# Designing a minibinder against an Actinomycetes pyridoxamine 5'-phosphate oxidase family protein

Target sequence: MRHLATLTTLNTNGSPHVVPVGFTFDQPTLTARVITSGGSVKARNAAREGARAALCQVDGARWLTLSGQIRVLTDTEAVADAENRYARRYRIPKVNPQRVVLIMDVVKMMGRSA

Starting binder sequence: SKEEEVEKHLKKLAKIVGTTAKDLMSKLIKGELPDVYHKLEKKGKDMILTIVVPDPDDKTGNYYRRFELDLISAEFTEDIIKKSQINI

Modelled complex:
Amino acid sequence: MRHLATLTTLNTNGSPHVVPVGFTFDQPTLTARVITSGGSVKARNAAREGARAALCQVDGARWLTLSGQIRVLTDTEAVADAENRYARRYRIPKVNPQRVVLIMDVVKMMGRSA
Amino acid sequence: SKEEEVEKHLKKLAKIVGTTAKDLMSKLIKGELPDVYHKLEKKGKDMILTIVVPDPDDKTGNYYRRFELDLISAEFTEDIIKKSQINI
Repeated sequence: MRHLATLTTLNTNGSPHVVPVGFTFDQPTLTARVITSGGSVKARNAAREGARAALCQVDGARWLTLSGQIRVLTDTEAVADAENRYARRYRIPKVNPQRVVLIMDVVKMMGRSA
Repeated sequence: SKEEEVEKHLKKLAKIVGTTAKDLMSKLIKGELPDVYHKLEKKGKDMILTIVVPDPDDKTGNYYRRFELDLISAEFTEDIIKKSQINI
């Protein structure tokens, strides 16, 4: 079952920006990835120095929250890798020349198994 | 070695929640271990794994066993806590 998560980033004034996203998570490196358009609010929020974010996925009684520092990568190889990971979990993403990848370096993971 | 001590504690935790040390983290992330709360947190140079499960000796449903393992130092503790003390 494919599940979206919410991604919370912080606007310049400190208020939360919360939107649904797909994400992938690489356990060995504790790295989460979100693909999105580079001009989006979530991407602009992630591009600021020291940006932090959280991903929360809920599936009934099960839930998982990942939190940490977030940054933006724009290079062709990083974006292609994130697209391939996304396709393995969800579907092949449509072509988007302005796609970037948001990288979360996870410092805290928590959750409940059902 | 510290690495060997950590592995011994991971095997104990895995047995308690019904899996193997190899599969423990994957199953926690996927939510495949019934009645398990977990947290993994970087604290400075340390990495702390917390596992909380119902206390099998408690018939009231009010008490839980909490395990904390430092994956770097191998420090390992366990105690009994109330449901209200689950900070996850």

All structures and binding effects described here are computed predictions, not experimental measurements.

## Trial 1

Q: The starting binder is the first baseline. Its loop residue Leu33 grazes target Ser113, while His38, in its first strand, lies against target Met109, Met110 and Gly111. What does L33V/H38M do?

A: The pair is predicted to diminish binding sharply and is dropped. No reliable bound arrangement emerges, so contacts cannot explain the loss.

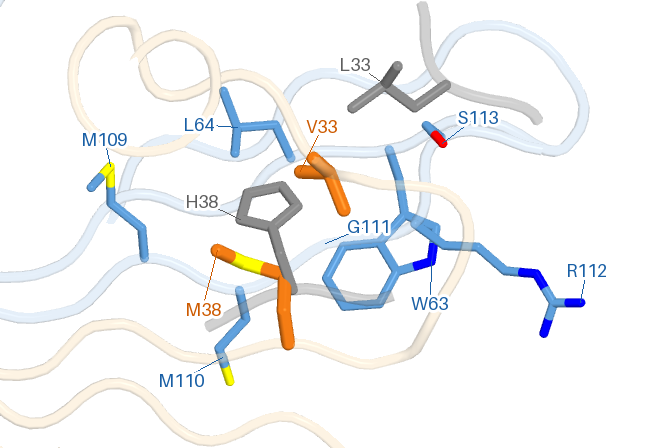
L33V/H38M near target Met109 to Ser113, with old side chains gray, new ones orange and target residues blue. Each close-up shows one of several predicted models, with close polar atoms joined by dashes; the description keeps to bonds found in a majority of the models.

## Trial 2

Q: Binder His38 also shares a backbone hydrogen bond with target Gly111. What happens with H38F alone?

A: It is predicted to boost binding and joins the baseline. Phe38 keeps histidine's contacts and reaches target Leu64, probably because a nonpolar ring suits this hydrophobic patch. The backbones of binder Lys27, Leu28 and Glu32 also gain hydrogen bonds to target Ser113.

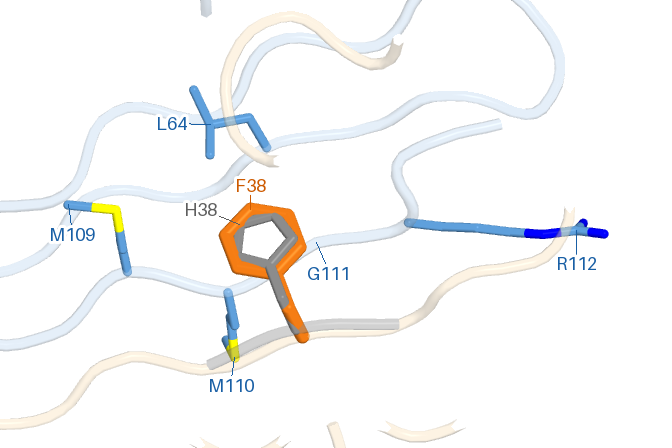
H38F beside target Leu64, Met109, Met110 and Gly111.

## Trial 3

Q: Tyr64, in the binder's third strand, has no lasting contact with the target. Does Y64F matter?

A: Predicted binding is essentially unchanged, and the baseline stays. Phe64 likewise finds no partner, and some backbone hydrogen bonds elsewhere, to target Arg62 and Ser113, disappear at no evident cost.

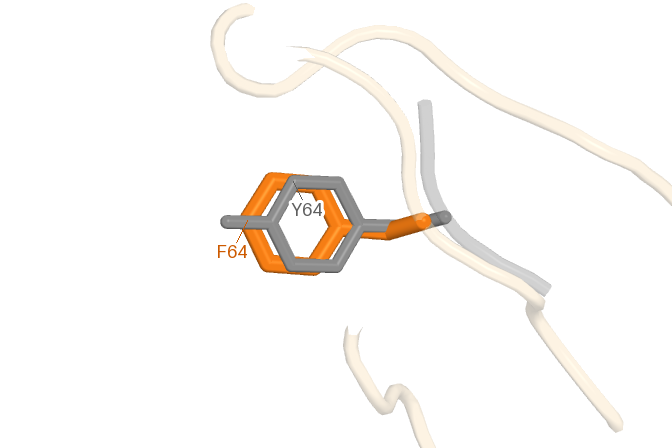
Y64F, with no target residue near enough to draw.

## Trial 4

Q: Binder Phe38 covers the patch around target Leu64, and neighboring Lys39 touches target Lys108 and Met110. How does F38W/K39N fare?

A: The mutations are predicted to diminish binding and are discarded. Trp38 loses contact with Met110 and Asn39 only skims the target, although binder Glu41 gains a salt bridge to Lys108. Poorer packing at either position could be responsible.

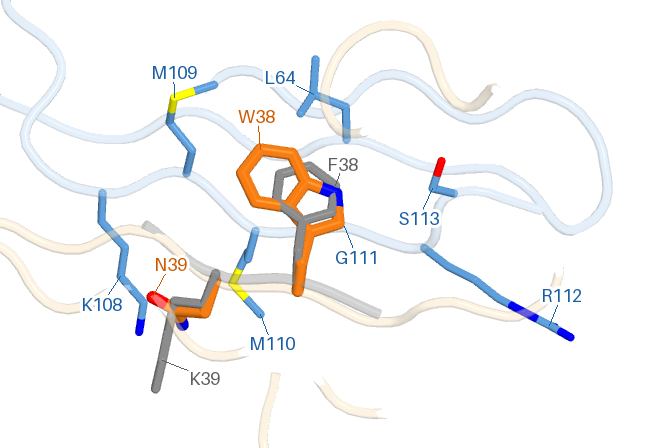
F38W/K39N near target Leu64, Lys108 and Met110.

## Trial 5

Q: Binder Glu32, in the loop before the first strand, hydrogen-bonds to target Ser113 through its backbone. What follows from E32K?

A: Modelled binding holds level, so Glu32 stays. Lys32 keeps that bond and adds one between the two backbones. Neither needs a particular binder side chain, which may explain why charge reversal is tolerated.

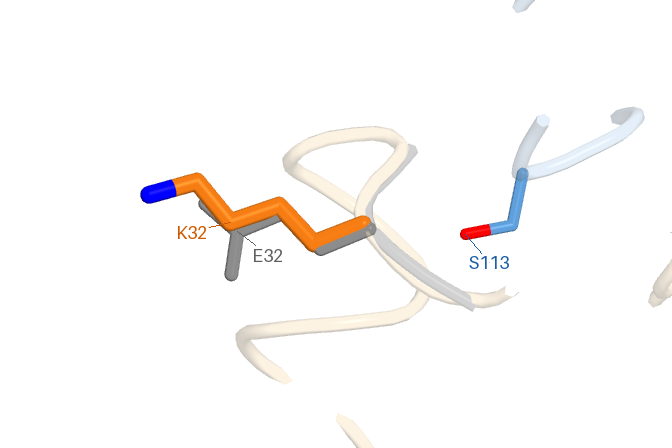
E32K beside target Ser113.

## Trial 6

Q: Along the binder's first strand, Phe38 contacts target Leu64 and Met109 to Gly111, while Glu41 touches target Lys108. What does F38A/E41P do?

A: It is predicted to diminish binding greatly, yields no dependable complex and is rejected. Alanine removes the ring, while proline lacks a backbone NH and tends to disrupt strands. Either or both could cause the loss.

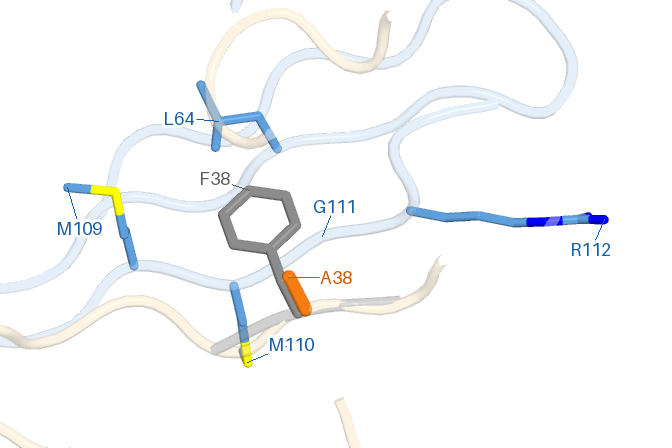
F38A laid onto the earlier design's pose, near target Leu64 and Met109 to Arg112.

## Trial 7

Q: Binder Lys39 rests against target Lys108 and Met110. What is the effect of K39Y?

A: Tyrosine is predicted to diminish binding, so lysine stays. Tyr39 keeps Met110 but loses Lys108, although binder Ile88 gains contact with target Trp63. A rigid ring may fit here less well than a flexible chain.

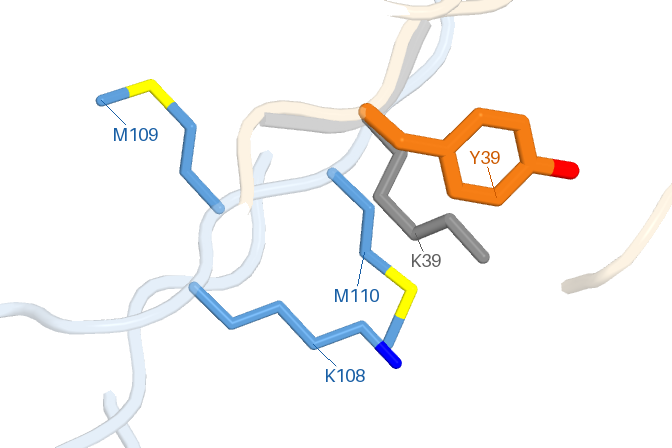
K39Y beside target Lys108, Met109 and Met110.

## Trial 8

Q: Binder Glu32 meets target Ser113 through its backbone. How does E32Y compare?

A: Predicted binding is about the same, and the baseline stands. Tyr32 bonds to Ser113 as lysine did, and binder Phe38 now touches that serine too. Side-chain identity again seems unimportant at position 32.

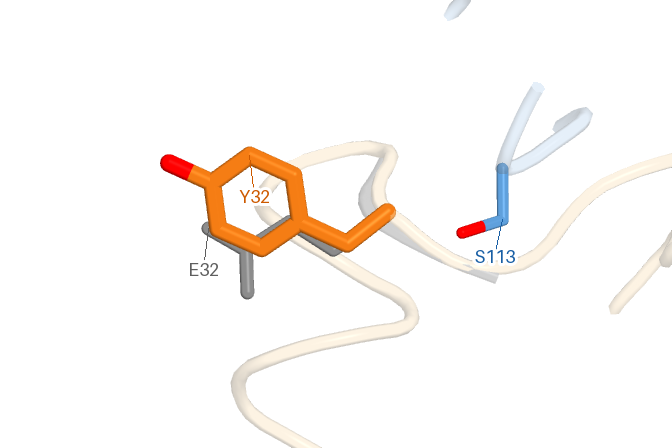
E32Y beside target Ser113.

## Trial 9

Q: Lys11, in the binder's first helix, has no persistent target partner, whereas Tyr37, in its first strand, leans on target Arg112. What comes of K11E/Y37A?

A: Together they are predicted to boost binding, and both enter the baseline. Ala37 still touches Arg112, Glu11 remains unengaged, and binder Ile88 gains target Trp63. Backbone hydrogen bonds to target Ser113 move from binder Lys27, Leu28 and Glu32 to Asp35 and Val36. Removing the ring may let the loop resettle, but the charge change could also contribute.

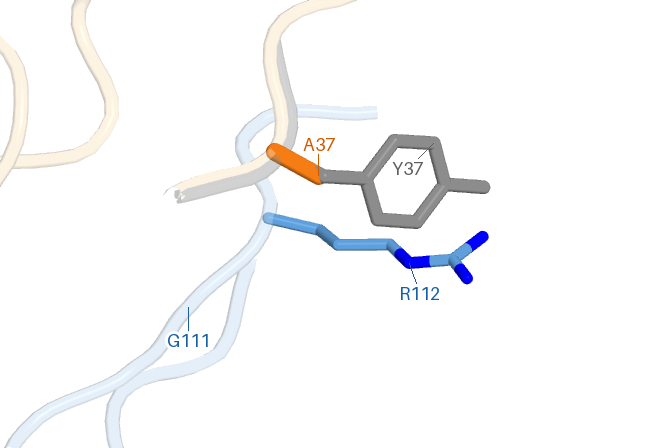
Y37A beside target Gly111 and Arg112.

## Trial 10

Q: Binder Ala37 touches target Arg112, and binder Leu40 meets target Met109 through packing and backbone pairing. What does A37K/L40K do?

A: This combination is predicted to diminish binding severely and is dropped. Both lysines retain those contacts, but binder Asp35 and Val36 lose bonds to target Ser113, and binder Lys42 stops packing against target Val107. Added positive charge may be unwelcome along a target strand bearing Lys108 and Arg112.

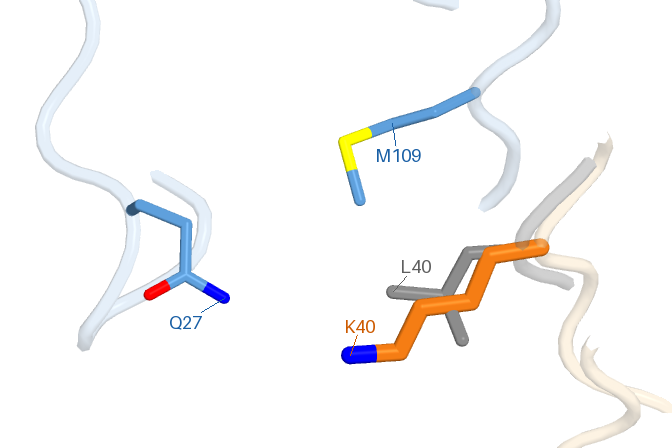
L40K near target Gln27 and Met109.

## Trial 11

Q: Lys30, in the binder's second helix, brushes target Arg62, to which the backbone of binder Gly31 hydrogen-bonds. What about K30L/G31Q?

A: The pair is predicted to diminish binding and is not kept. Leu30 makes no stable contact, while Gln31 touches target Arg62 and Trp63 and bonds to the latter's backbone. Binder Asp35 loses its bond to target Ser113. Losing glycine's flexibility may outweigh the new contacts, though neither mutation is tested alone.

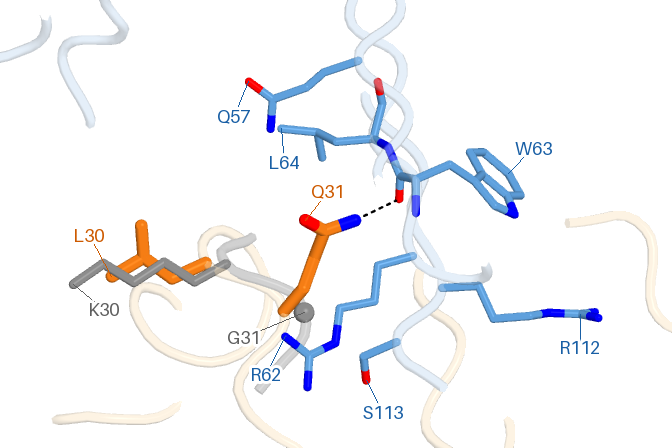
K30L/G31Q near target Arg62, Trp63 and Ser113.

## Trial 12

Q: Lys42, in the binder's first strand, lies against target Val107 and pairs with its backbone. What does K42Y change?

A: Computed binding scarcely moves, so Lys42 remains. Tyr42 preserves both interactions and also reaches target Leu30, showing that an extra contact need not bring a gain.

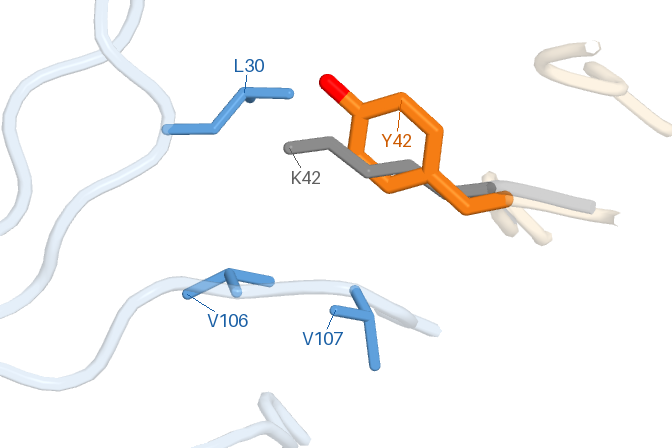
K42Y beside target Leu30, Val106 and Val107.

## Trial 13

Q: The backbone of binder loop residue Asp35 bonds to target Ser113, and binder Lys39 spans target Lys108 and Met110. How does D35W/K39F fare?

A: It is predicted to diminish binding markedly and is discarded. Trp35 spreads over target Arg62 and Gly111 to Ser113, while Phe39, like tyrosine earlier, loses Lys108. The binder shifts, and its Phe38 leaves target Leu64. The added bulk plausibly displaces useful packing.

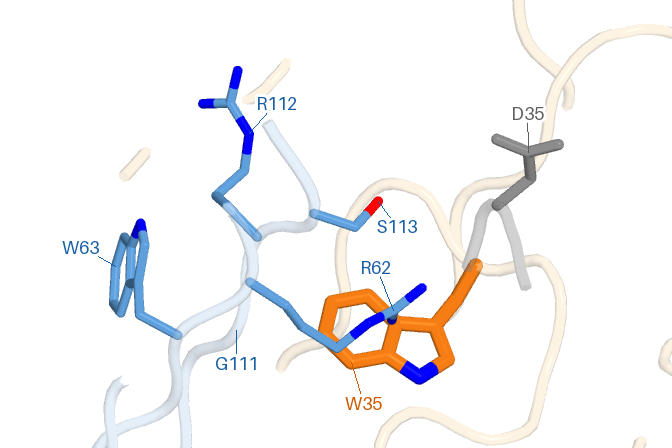
D35W near target Arg62 and Gly111 to Ser113, with the old binder laid onto the new pose.

## Trial 14

Q: Ser26, in the binder's second helix, grazes target Gln27, while binder Lys39 contacts target Lys108 and Met110. What results from S26A/K39L?

A: No appreciable change in binding is predicted, and the baseline holds. Both new residues reproduce the old contacts. Unlike the aromatic replacements, Leu39 still reaches Lys108, which may be why it is tolerated.

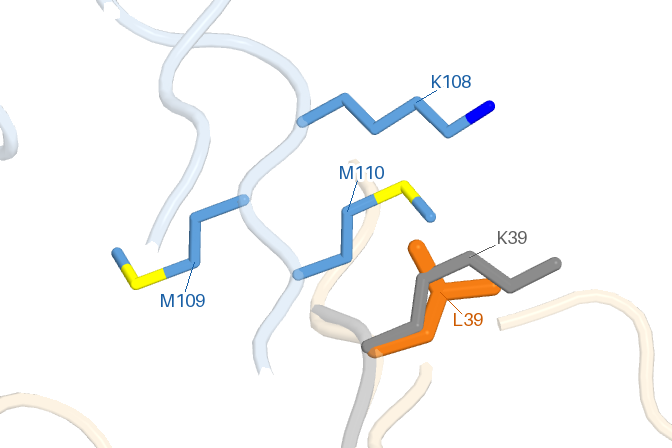
K39L beside target Lys108, Met109 and Met110.

## Trial 15

Q: Binder Asp35 bonds to target Ser113 through its backbone, and binder Lys39 sits against target Lys108 and Met110. What does D35G/K39E do?

A: The pair is predicted to boost binding and is carried into the baseline. Glu39 keeps both contacts and forms a salt bridge with Lys108. Gly35 only skims the target, and bonds to Ser113 form at binder Gly31 and Glu32 as Val36 loses one. Charge complementarity and a more flexible loop may both help.

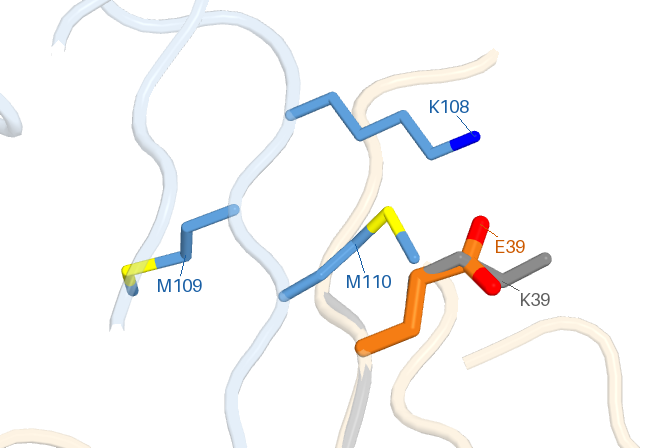
K39E beside target Lys108, Met109 and Met110.

## Trial 16

Q: Binder Ser26 lightly touches target Gln27, and binder Glu39 contacts target Met110 and pairs with Lys108's charge. What happens with S26T/E39A?

A: Predicted binding stays level, and neither mutation is adopted. Ala39 touches only Met110, but binder Glu41 takes over the salt bridge and Thr26 hydrogen-bonds to Gln27. These gains may compensate for the missing glutamate.

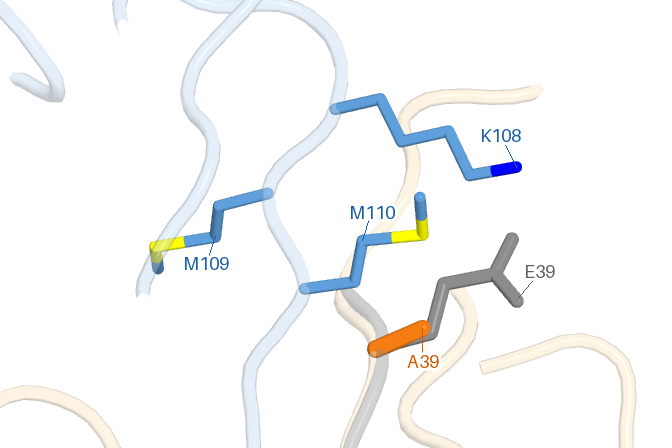
E39A beside target Lys108, Met109 and Met110.

## Trial 17

Q: Binder Leu40 lies against target Met109 and pairs with its backbone. What is the effect of L40E?

A: The mutation leaves modelled binding much as it was, so Leu40 stays. Glu40 retains both interactions. This suggests that the loss with A37K/L40K owes more to positive charge than to removing leucine, although the baselines differ.

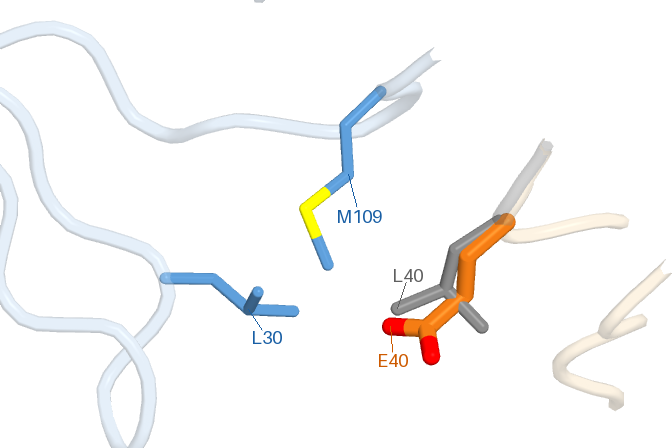
L40E near target Leu30 and Met109.

## Trial 18

Q: Ile29, in the binder's second helix, nestles against target Phe25, Gln27 and Met109, while the backbone of binder Leu33 bonds to target Ser113. How does I29R/L33M fare?

A: These mutations are predicted to diminish binding steeply and are rejected. Arg29 keeps only Gln27. Met33 lies along target Gly111 to Ser113, while binder Gly31 and Glu32 lose their Ser113 bonds. Lost hydrophobic packing is a likely cause, though the rearranged loop may share the blame.

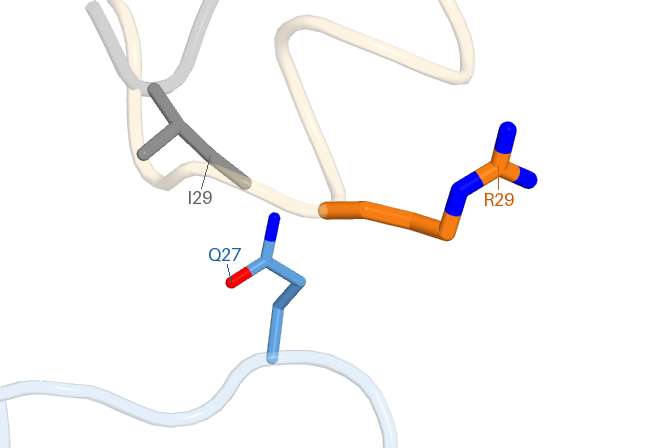
I29R near target Gln27, with the old binder laid onto the new pose.

## What this target wants from a binder

The best design carries K11E/D35G/Y37A/H38F/K39E, which together are predicted to boost binding greatly over the start, with a confidently modelled interface.

Final binder sequence: SKEEEVEKHLEKLAKIVGTTAKDLMSKLIKGELPGVAFELEKKGKDMILTIVVPDPDDKTGNYYRRFELDLISAEFTEDIIKKSQINI

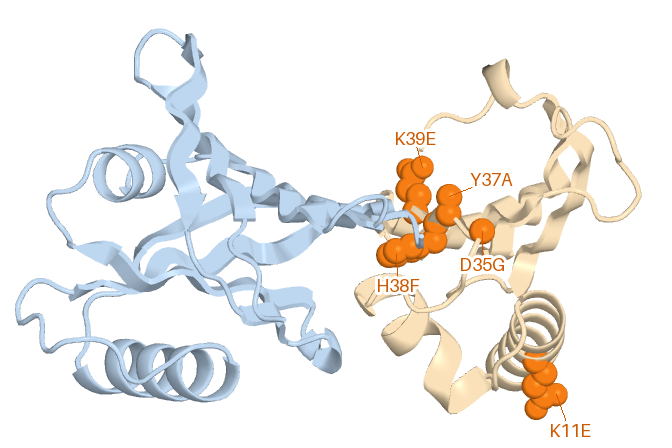
The final complex, with the target pale blue, the binder pale orange and side chains that differ from the start as orange spheres.

The predictions favor a binder strand whose positions 38, 40 and 42 pair with the backbones of target Gly111, Met109 and Val107. Phenylalanine is the best residue tried at 38, where it reaches target Leu64. Further nonpolar contacts come from binder Ile29, against target Phe25 and Met109, and binder Ile88, against target Trp63 and Met110.

They also favor a glutamate at 39 or 41 within reach of target Lys108. Small residues suffice at 35 and 37, and the loop holds target Ser113 mainly through its backbone, so position 32 tolerates varied side chains.

The predictions argue against aromatic rings at 39. On the less certain evidence of paired mutations, they also discourage lysines at 37 and 40, proline in the strand, bulk at 35, charge at 29, and replacing Gly31 or Leu33.